# Design review: a nanobody against a Rhodopirellula bahusiensis PIN domain nuclease

The starting design is a 121-residue nanobody set against a mostly helical face of the nuclease.

Target sequence: MQVLCDTNILVRLANPGDPKHDLTLNALARLSKDGHKRVLVPQCLYEYHVVVTRPVQDNGLGLSGTRAIADIDQLIAINHLMDDEPGIFQKWKSTVGQFKVIGKQAHDARLVAAMDHHGLTCLLTFNDKHFKRFTHLRIVTPDDVVNGGLSGKEK

Starting nanobody: QVQLVESGGRLVQTGGSLRLSCAASGDAFSVFPMGWFRQAPGKEREFVAAIMFLGGGTYYADSVAGRFTISRDNAKNTVALQMNSLKPEDTAIYYCAAAKSAERIRRADYWGQGTQVTVSS

Co-folded model of the target and the binder:
Amino acid sequence: MQVLCDTNILVRLANPGDPKHDLTLNALARLSKDGHKRVLVPQCLYEYHVVVTRPVQDNGLGLSGTRAIADIDQLIAINHLMDDEPGIFQKWKSTVGQFKVIGKQAHDARLVAAMDHHGLTCLLTFNDKHFKRFTHLRIVTPDDVVNGGLSGKEK
Amino acid sequence: QVQLVESGGRLVQTGGSLRLSCAASGDAFSVFPMGWFRQAPGKEREFVAAIMFLGGGTYYADSVAGRFTISRDNAKNTVALQMNSLKPEDTAIYYCAAAKSAERIRRADYWGQGTQVTVSS
């Protein structure tokens, strides 16, 4: 199964000092062990760059731009990147209207639009509550994956 | 089945250079910290070098710092150890290793079978 990895997965993977770092490592390794394909979209990489280059006092990692680009290259090397394509904007506009999305939730709706465009149905994230309204999606957390993989969720 | 397979060990003269490679089977190790350990005859296995998947940089034992360089090619799922200015005391079986935790790379969870490096005077 193709599983989209949300930005908060990638950021924790980049920070060995994060209390969720080892959980994140083992969740990603479990997906690969079970034959699933980890997927990225550009939005998650743009957001990765923002978070990891933000100063530590502003809830970032304080990385240089050079290191952040090197990290993005490594992420693309081992994951399947599904690039932006025409049509994602129209799906986003439709999604925002249909689900009455406001404020920062528009960024979550953009991720959902990219998933719908690429035929992706499974999202790995720590922010499962943010996606509850999108009931056509399978939302899994790193804890779900480590404890049971995608067992019983195959389609 | 997760496997680490080392290659590149051989006989080399003092002051020479050598590049070891480690291939990991499957994608299970792609995000794990990886490293190299070595064991000389009659001695305990010792840490040599480690590399993180992202942003984490590299770590070296004091005895090899400045002479050895660890690198990682995540697309090929390989880790390499470039060994320069080799000394007879570098003679050992070199083991590729991986860990499920950044803190555990110095004790490692997975081991290769090893490759022999011999440095002659």
């Amino acid at each position: 199964m193709q599983v989209l990895c949300d930005t908060n997965i990638l950021v924790r993977l980049a920070n060995p000092g994060d209390p969720k770092h080892d959980l994140t490592l083992n969740a990603l390794a479990r997906l690969s062990k079970d034959g699933h394909k980890r997927v990225l979209v550009p939005q998650c990489l743009y957001e990765y760059h923002v978070v990891v280059t933000r100063p530590v006092q502003d809830n970032g990692l304080g990385l240089s731009g050079t290191r952040a680009i090197a990290d993005i290259d490594q992420l693309i090397a081992i994951n399947h990147l599904m690039d932006d394509e025409p049509g994602i904007f129209q799906k986003w506009k439709s999604t925002v209207g249909q689900f009455k999305v406001i404020g920062k939730q528009a960024h979550d709706a953009r991720l959902v639009a990219a998933m719908d465009h690429h035929g992706l149905t499974c999202l790995l994230t720590f922010n499962d509550k943010h996606f509850k309204r999108f009931t056509h999606l399978r939302i899994v957390t790193p804890d779900d994956v480590v404890n049971g993989g995608l067992s019983g969720k195959e389609k | 089945q997760v496997q680490l397979v080392e290659s590149g060990g051989r006989l080399v003269q003092t002051g020479g250079s050598l590049r070891l490679s480690c291939a990991a089977s499957g994608d299970a190790f792609s995000v794990f910290p990886m490293g190299w350990f070595r064991q000389a005859p009659g001695k305990e296995r010792e840490f040599v070098a480690a590399i993180m998947f992202l942003g984490g940089g590299t770590y070296y034992a004091d005895s090899v710092a400045g002479r050895f360089t660890i690198s990682r090619d995540n697309a090929k799922n390989t880790v390499a150890l470039q060994m320069n200015s080799l000394k007879p005391e570098d003679t050992a079986i070199y083991y590729c290793a991986a860990a499920k935790s950044a803190e555990r790379i110095r004790r490692a969870d997975y081991w290769g079978q090893g490759t022999q490096v011999t440095v002659s005077s």

Nothing here has been assayed: structures and effects on binding are all computed predictions. Numbering runs sequentially along each chain, without an antibody scheme, and every mutation is in the binder.

In CDR2, Phe53 and Leu54 rest on a hydrophobic patch around target Leu13 and Leu75. In CDR1, Val31, Phe32 and Pro33 gather around target Leu25, while CDR3 hydrogen-bonds to target Asp22 and Asn26. Each trial modifies the best design so far, called the parent.

## Trial 1: glutamate in place of Asp27 and Phe53, histidine in place of Leu54

Asp27 grazes target Ser32 and Arg38, while Phe53 and Leu54 cover the hydrophobic patch. In summary, the prediction is a setback. No reliable pose emerges, plausibly because polar side chains suit that patch poorly.

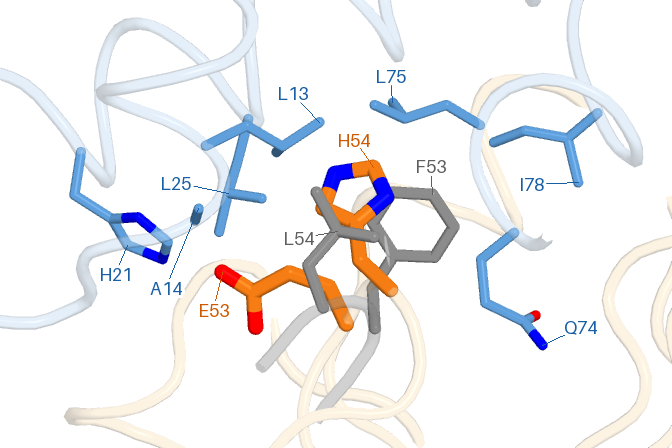
Glu53 and His54 overlaid on the parent's pose near target Leu13 and Leu75, with old side chains gray, new ones orange and target residues blue. In every panel, a dashed line is a polar contact in that particular model; a bond that most other predictions lack is treated as absent in the text.

## Trial 2: proline in place of Asp27, lysine in place of Ser30, aspartate in place of Gly55

Asp27 lies near target Arg38, Ser30 hydrogen-bonds to it, and the Gly55 backbone bonds to target Arg67 and Asp71. The predicted effect on binding, judged against the parent, is a reduction. The variant cannot be placed with confidence. Like charges may be responsible: lysine near target Arg38, or aspartate near target Asp71.

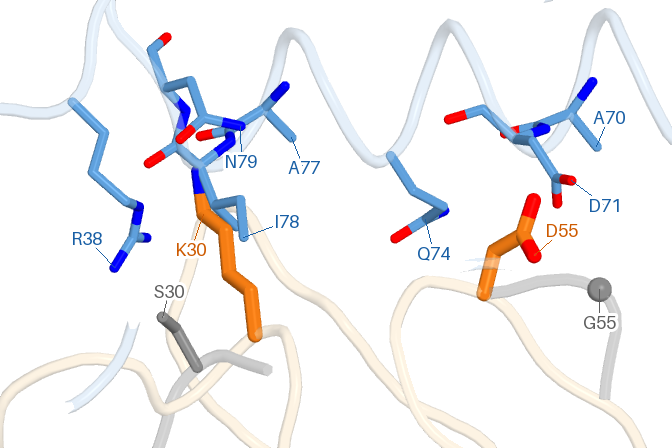
Asp55 and Lys30 overlaid on the parent's pose, with target Arg38 and Asp71.

## Trial 3: leucine in place of Phe53, threonine in place of Gly55, proline in place of Ser101

Phe53 sits on the hydrophobic patch, Gly55 bonds to target Arg67 and Asp71, and Ser101 to target Asp22. The variant is predicted to associate less readily than the parent. Its pose is uncertain, and any of the mutations could be at fault.

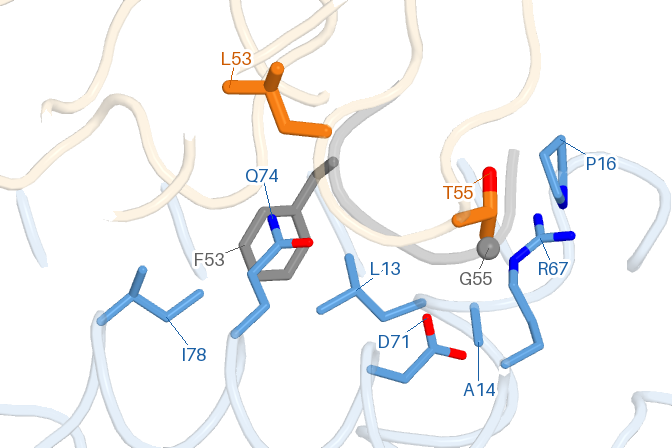
Thr55 and Leu53 with target Leu13, Arg67 and Asp71.

## Trial 4: glutamine in place of Phe53

Phe53 contacts target Leu13, Gln74, Leu75 and Ile78. The computed verdict on glutamine is a setback. No dependable pose results, suggesting that a polar amide cannot replace the ring among these largely nonpolar neighbors.

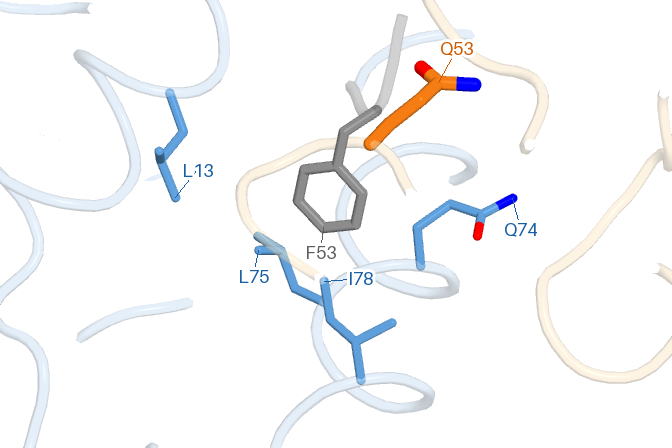
Gln53 with target Leu13, Gln74, Leu75 and Ile78.

## Trial 5: tryptophan in place of Phe53

The parent's phenyl ring touches those same four target residues. The modelled effect of enlarging it is a reduction in binding. The pose is again unresolved, so aromatic character alone seems insufficient, and size or shape probably matters.

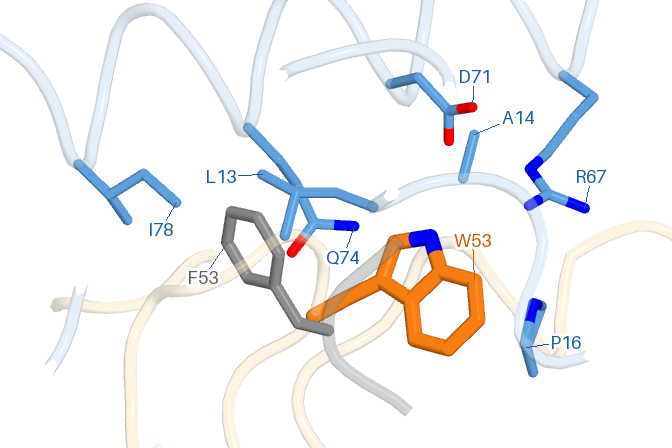
Trp53 with target Leu13, Gln74 and Ile78.

## Trial 6: lysine in place of Leu54

Leu54 lies against target Leu13, Ala14, Asp71 and Leu75. This variant is expected to associate less readily than the parent. It finds no convincing pose; burying a charge may cost more than pairing with target Asp71 could repay.

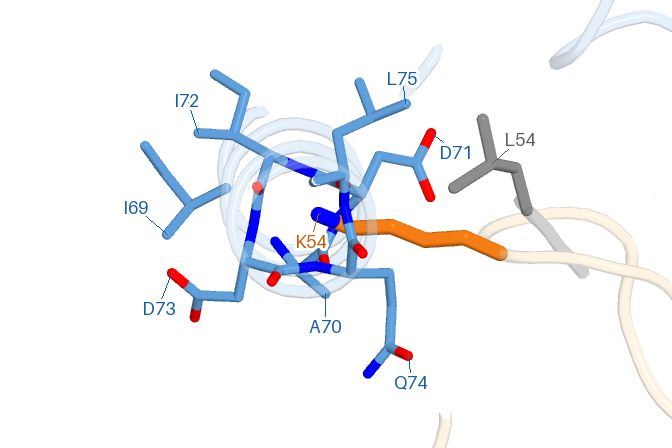
Lys54 overlaid on the parent's pose, with target Asp71, Gln74 and Leu75.

## Trial 7: leucine in place of Phe32 and Lys100, lysine in place of Glu103

Phe32 touches target Leu25 and Ala29, the Lys100 backbone bonds to target Asn26, and Glu103 has no steady partner. In summary, the prediction is an improvement, and all three mutations carry forward.

Leu100 keeps the backbone bond, Leu32 makes only faint contact, and Val31 leaves target Leu25. Lys103 just reaches target Asp22. Reversing the charge near that acid may help, though no mutation is isolated.

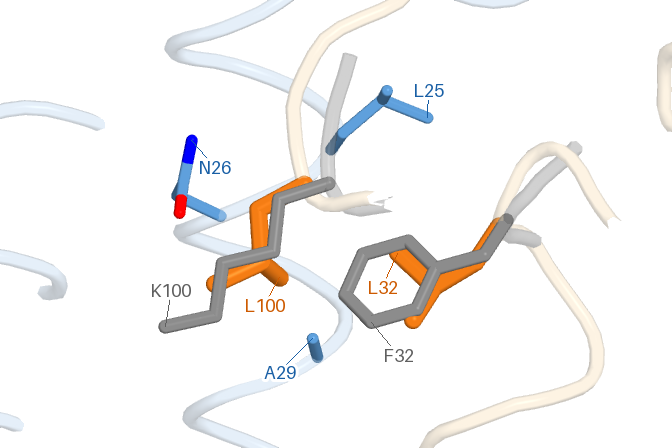
Leu100 and Leu32 with target Leu25, Asn26 and Ala29.

## Trial 8: isoleucine in place of Gly57, tryptophan in place of Ala99

Neither original residue holds a steady target contact. The predicted effect on binding is a large improvement, and this variant becomes the parent.

Ile57 rests against target Pro16, and Leu32 settles onto target Leu25. Trp99 makes no lasting target contact. Isoleucine may bury more nonpolar surface and tryptophan may brace the binder's loops, but their contributions cannot be separated.

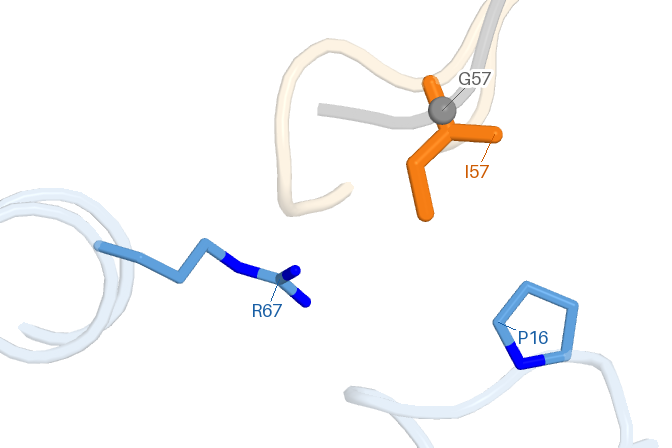
Ile57 with target Pro16 and Arg67.

## Trial 9: isoleucine in place of Ser30 and Leu100, glycine in place of Ser101

The original residues hydrogen-bond to target Arg38, Asn26 and Asp22, respectively. The variant is predicted to associate far less readily than the parent. All three bonds disappear, and Ala102 loses contact with target Pro16. The remaining packing of the isoleucines apparently cannot compensate.

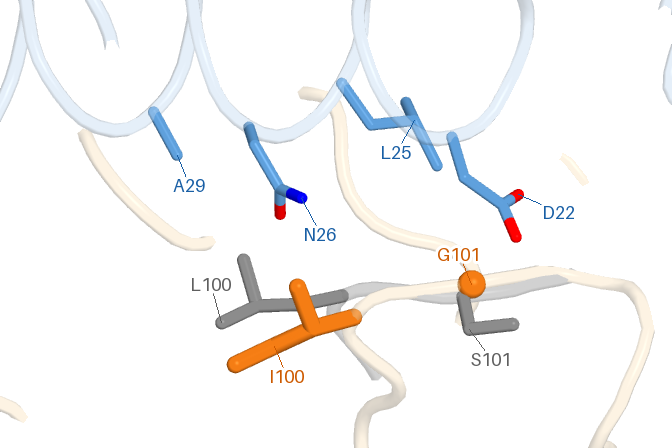
Ile100 and Gly101 with target Asp22, Leu25 and Asn26.

## Trial 10: isoleucine in place of Ala28

Ala28 only brushes target Ala29, Ser32 and Lys33. The computed verdict is an improvement, and Ile28 is kept.

The larger side chain packs against target Ala29. Binder Asp27 gains a hydrogen bond to target Ser32 and a salt bridge to target Arg38, which loses its bond to binder Ser30. The benefit probably combines direct packing with this rearrangement of CDR1 contacts.

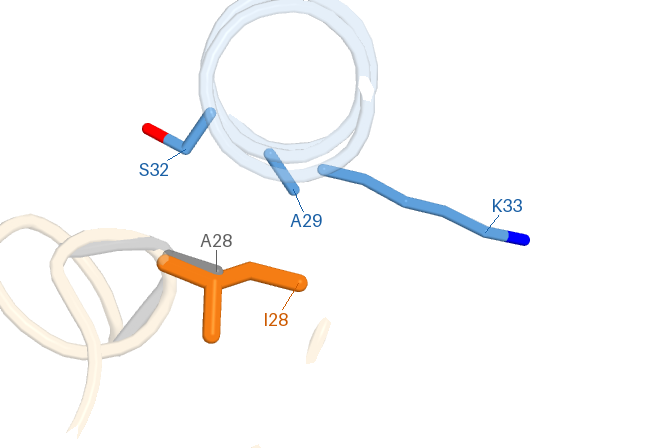
Ile28 with target Ala29, Ser32 and Lys33.

## Trial 11: alanine in place of Ile28, glutamate in place of Lys103

Ile28 touches target Ala29. Lys103 by now forms a salt bridge with target Asp22 and bonds to the target backbone at Pro16 and Asp18. The predicted effect of reverting both is a reduction in binding.

Asp27 loses its new contacts, Ser30 regains target Arg38, and Glu103 sits close to target Asp22. Repulsion between those acids likely adds to the cost of losing Ile28.

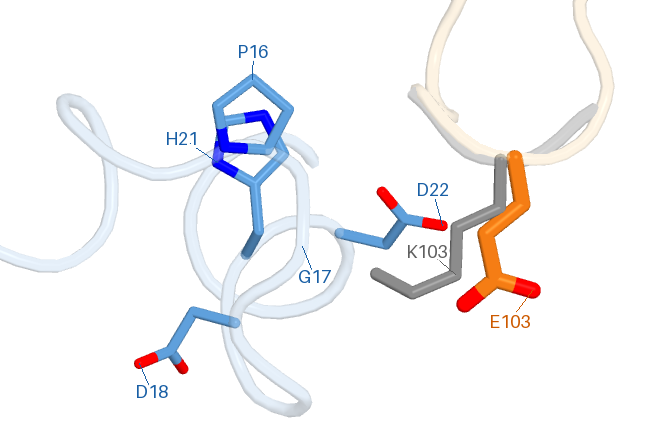
Glu103 with target Pro16, Asp18 and Asp22.

## Trial 12: alanine in place of Phe53, phenylalanine in place of Leu54, glutamine in place of Ala102

Phe53 and Leu54 cover the hydrophobic patch; Ala102 touches target Pro16 and bonds through its backbone to target Asp22. The variant is expected to associate far less readily than the parent.

Ala53 scarcely reaches the target, and positions 55 and 102 lose their backbone bonds. Phe54 contacts target Leu13, Gln74 and Leu75 but not Ile78, so it seems an incomplete substitute for Phe53.

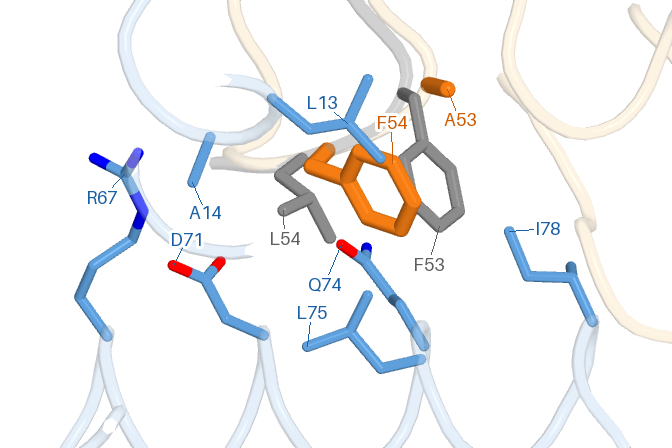
Phe54 and Ala53 with target Leu13, Leu75 and Ile78.

## Trial 13: histidine in place of Gly55, tyrosine in place of Lys103

The Gly55 backbone bonds to target Asp71, and Lys103 pairs with target Asp22. In summary, the prediction is a large setback.

His55 reaches target Ala14, Leu63, Arg67 and Asp71, while Tyr103 bonds to the target backbone at Pro16 and Gly17. However, the salt bridge is gone and Leu54 leaves target Leu13, losses that may outweigh the new contacts.

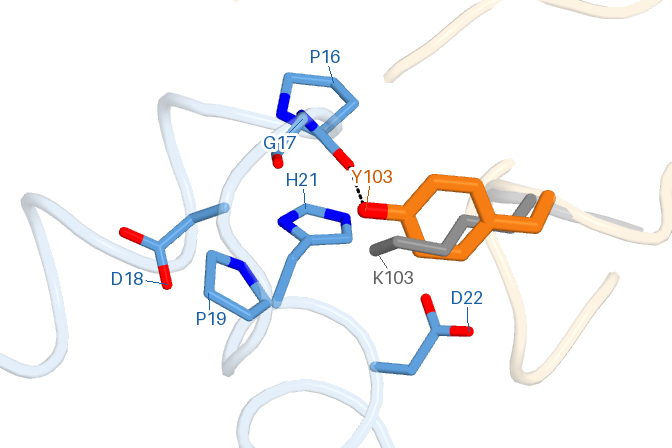
Tyr103 with target Pro16, Gly17 and Asp22.

## Trial 14: phenylalanine in place of Leu32, alanine in place of Trp99, lysine in place of Leu100

Leu32 rests on target Leu25, Trp99 grazes it, and Leu100 bonds to target Asn26. The modelled effect on binding is a large reduction.

Phe32 touches target Leu25 and Ala29, and Lys100 keeps the backbone bond. Yet Lys103 loses its bonds to the target backbone and Leu54 leaves target Gln74, suggesting an indirect effect on loop placement.

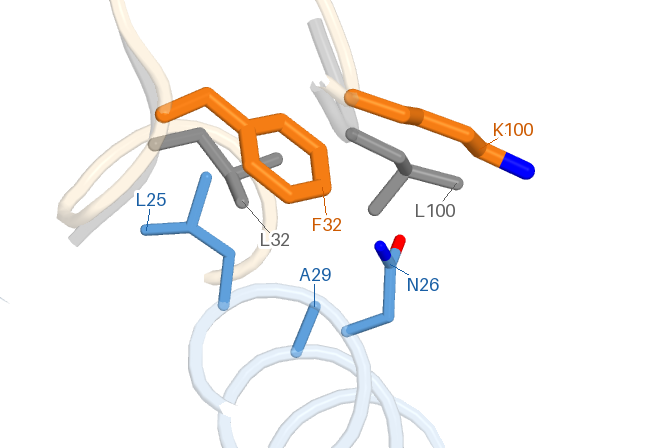
Lys100 and Phe32 with target Leu25, Asn26 and Ala29.

## Trial 15: isoleucine in place of Ser30, aspartate in place of Tyr59, histidine in place of Ala102

Ser30 touches target Ile78, while Ala102 and, faintly, Tyr59 touch target Pro16. The variant is predicted to associate far less readily than the parent.

Ile30 and His102 preserve their predecessors' contacts, and Asp59 has no steady partner. Phe53 loses target Gln74, and Lys103 again releases the target backbone, so the damage may be indirect.

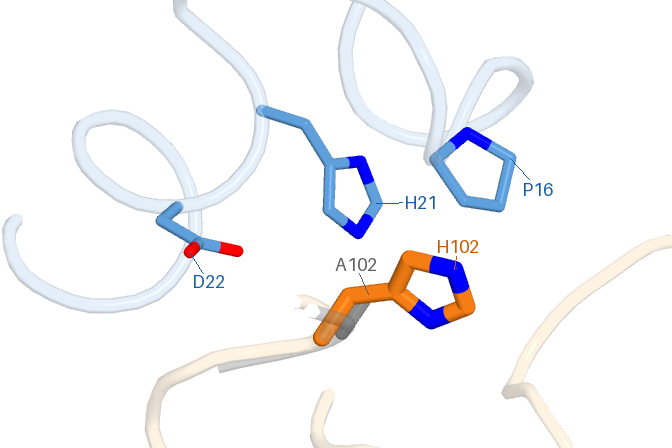
His102 with target Pro16, His21 and Asp22.

## Trial 16: isoleucine in place of Leu100

Leu100 bonds through its backbone to target Asn26. The computed verdict is a large setback. Ile100 keeps that bond and adds packing on the same residue, so the contacts do not explain the result. Branching closer to the backbone may strain CDR3, which could also contribute in trial 9.

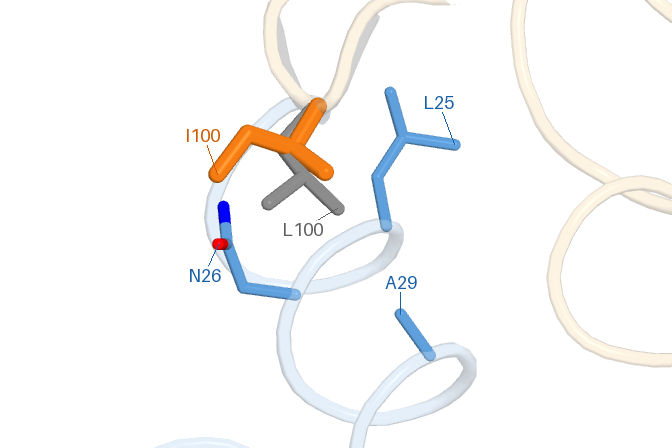
Ile100 with target Leu25, Asn26 and Ala29.

## The resulting design

The best design comes from trial 10 and carries Ile28, Leu32, Ile57, Trp99, Leu100 and Lys103. Its predicted binding is far better than the starting design's, with a confidently modelled interface.

Final nanobody: QVQLVESGGRLVQTGGSLRLSCAASGDIFSVLPMGWFRQAPGKEREFVAAIMFLGGITYYADSVAGRFTISRDNAKNTVALQMNSLKPEDTAIYYCAAWLSAKRIRRADYWGQGTQVTVSS

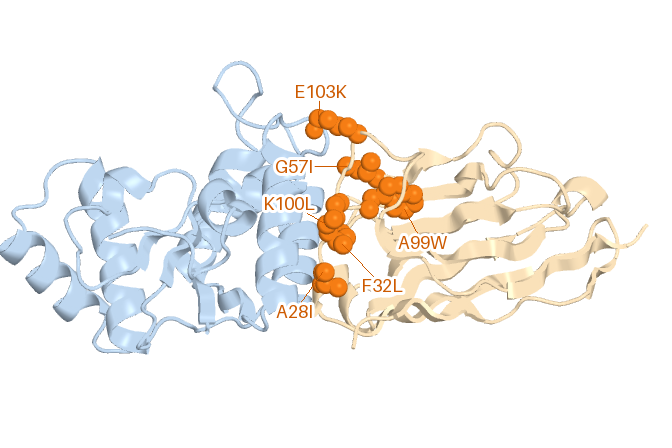
The final complex, with the target pale blue, the binder pale orange and the mutated side chains as orange spheres.

## What this target wants

The predictions favor binder Phe53 and Leu54 on the patch around target Leu13, with glycine at 55 beside target Asp71. They also favor nonpolar packing from Ile28 onto target Ala29. Ile57 on target Pro16, Leu32 on target Leu25 and the bulky Trp99 are supported only in combinations. In CDR3, the preferred arrangement is leucine at 100, small residues at 101 and 102 bonding to target Asp22, and a positive charge at 103.

The predictions argue against glutamine or tryptophan at 53, lysine at 54, isoleucine at 100 and, less directly, an acid at 103. Extra contacts alone do not ensure better predicted binding, particularly when existing ones are displaced.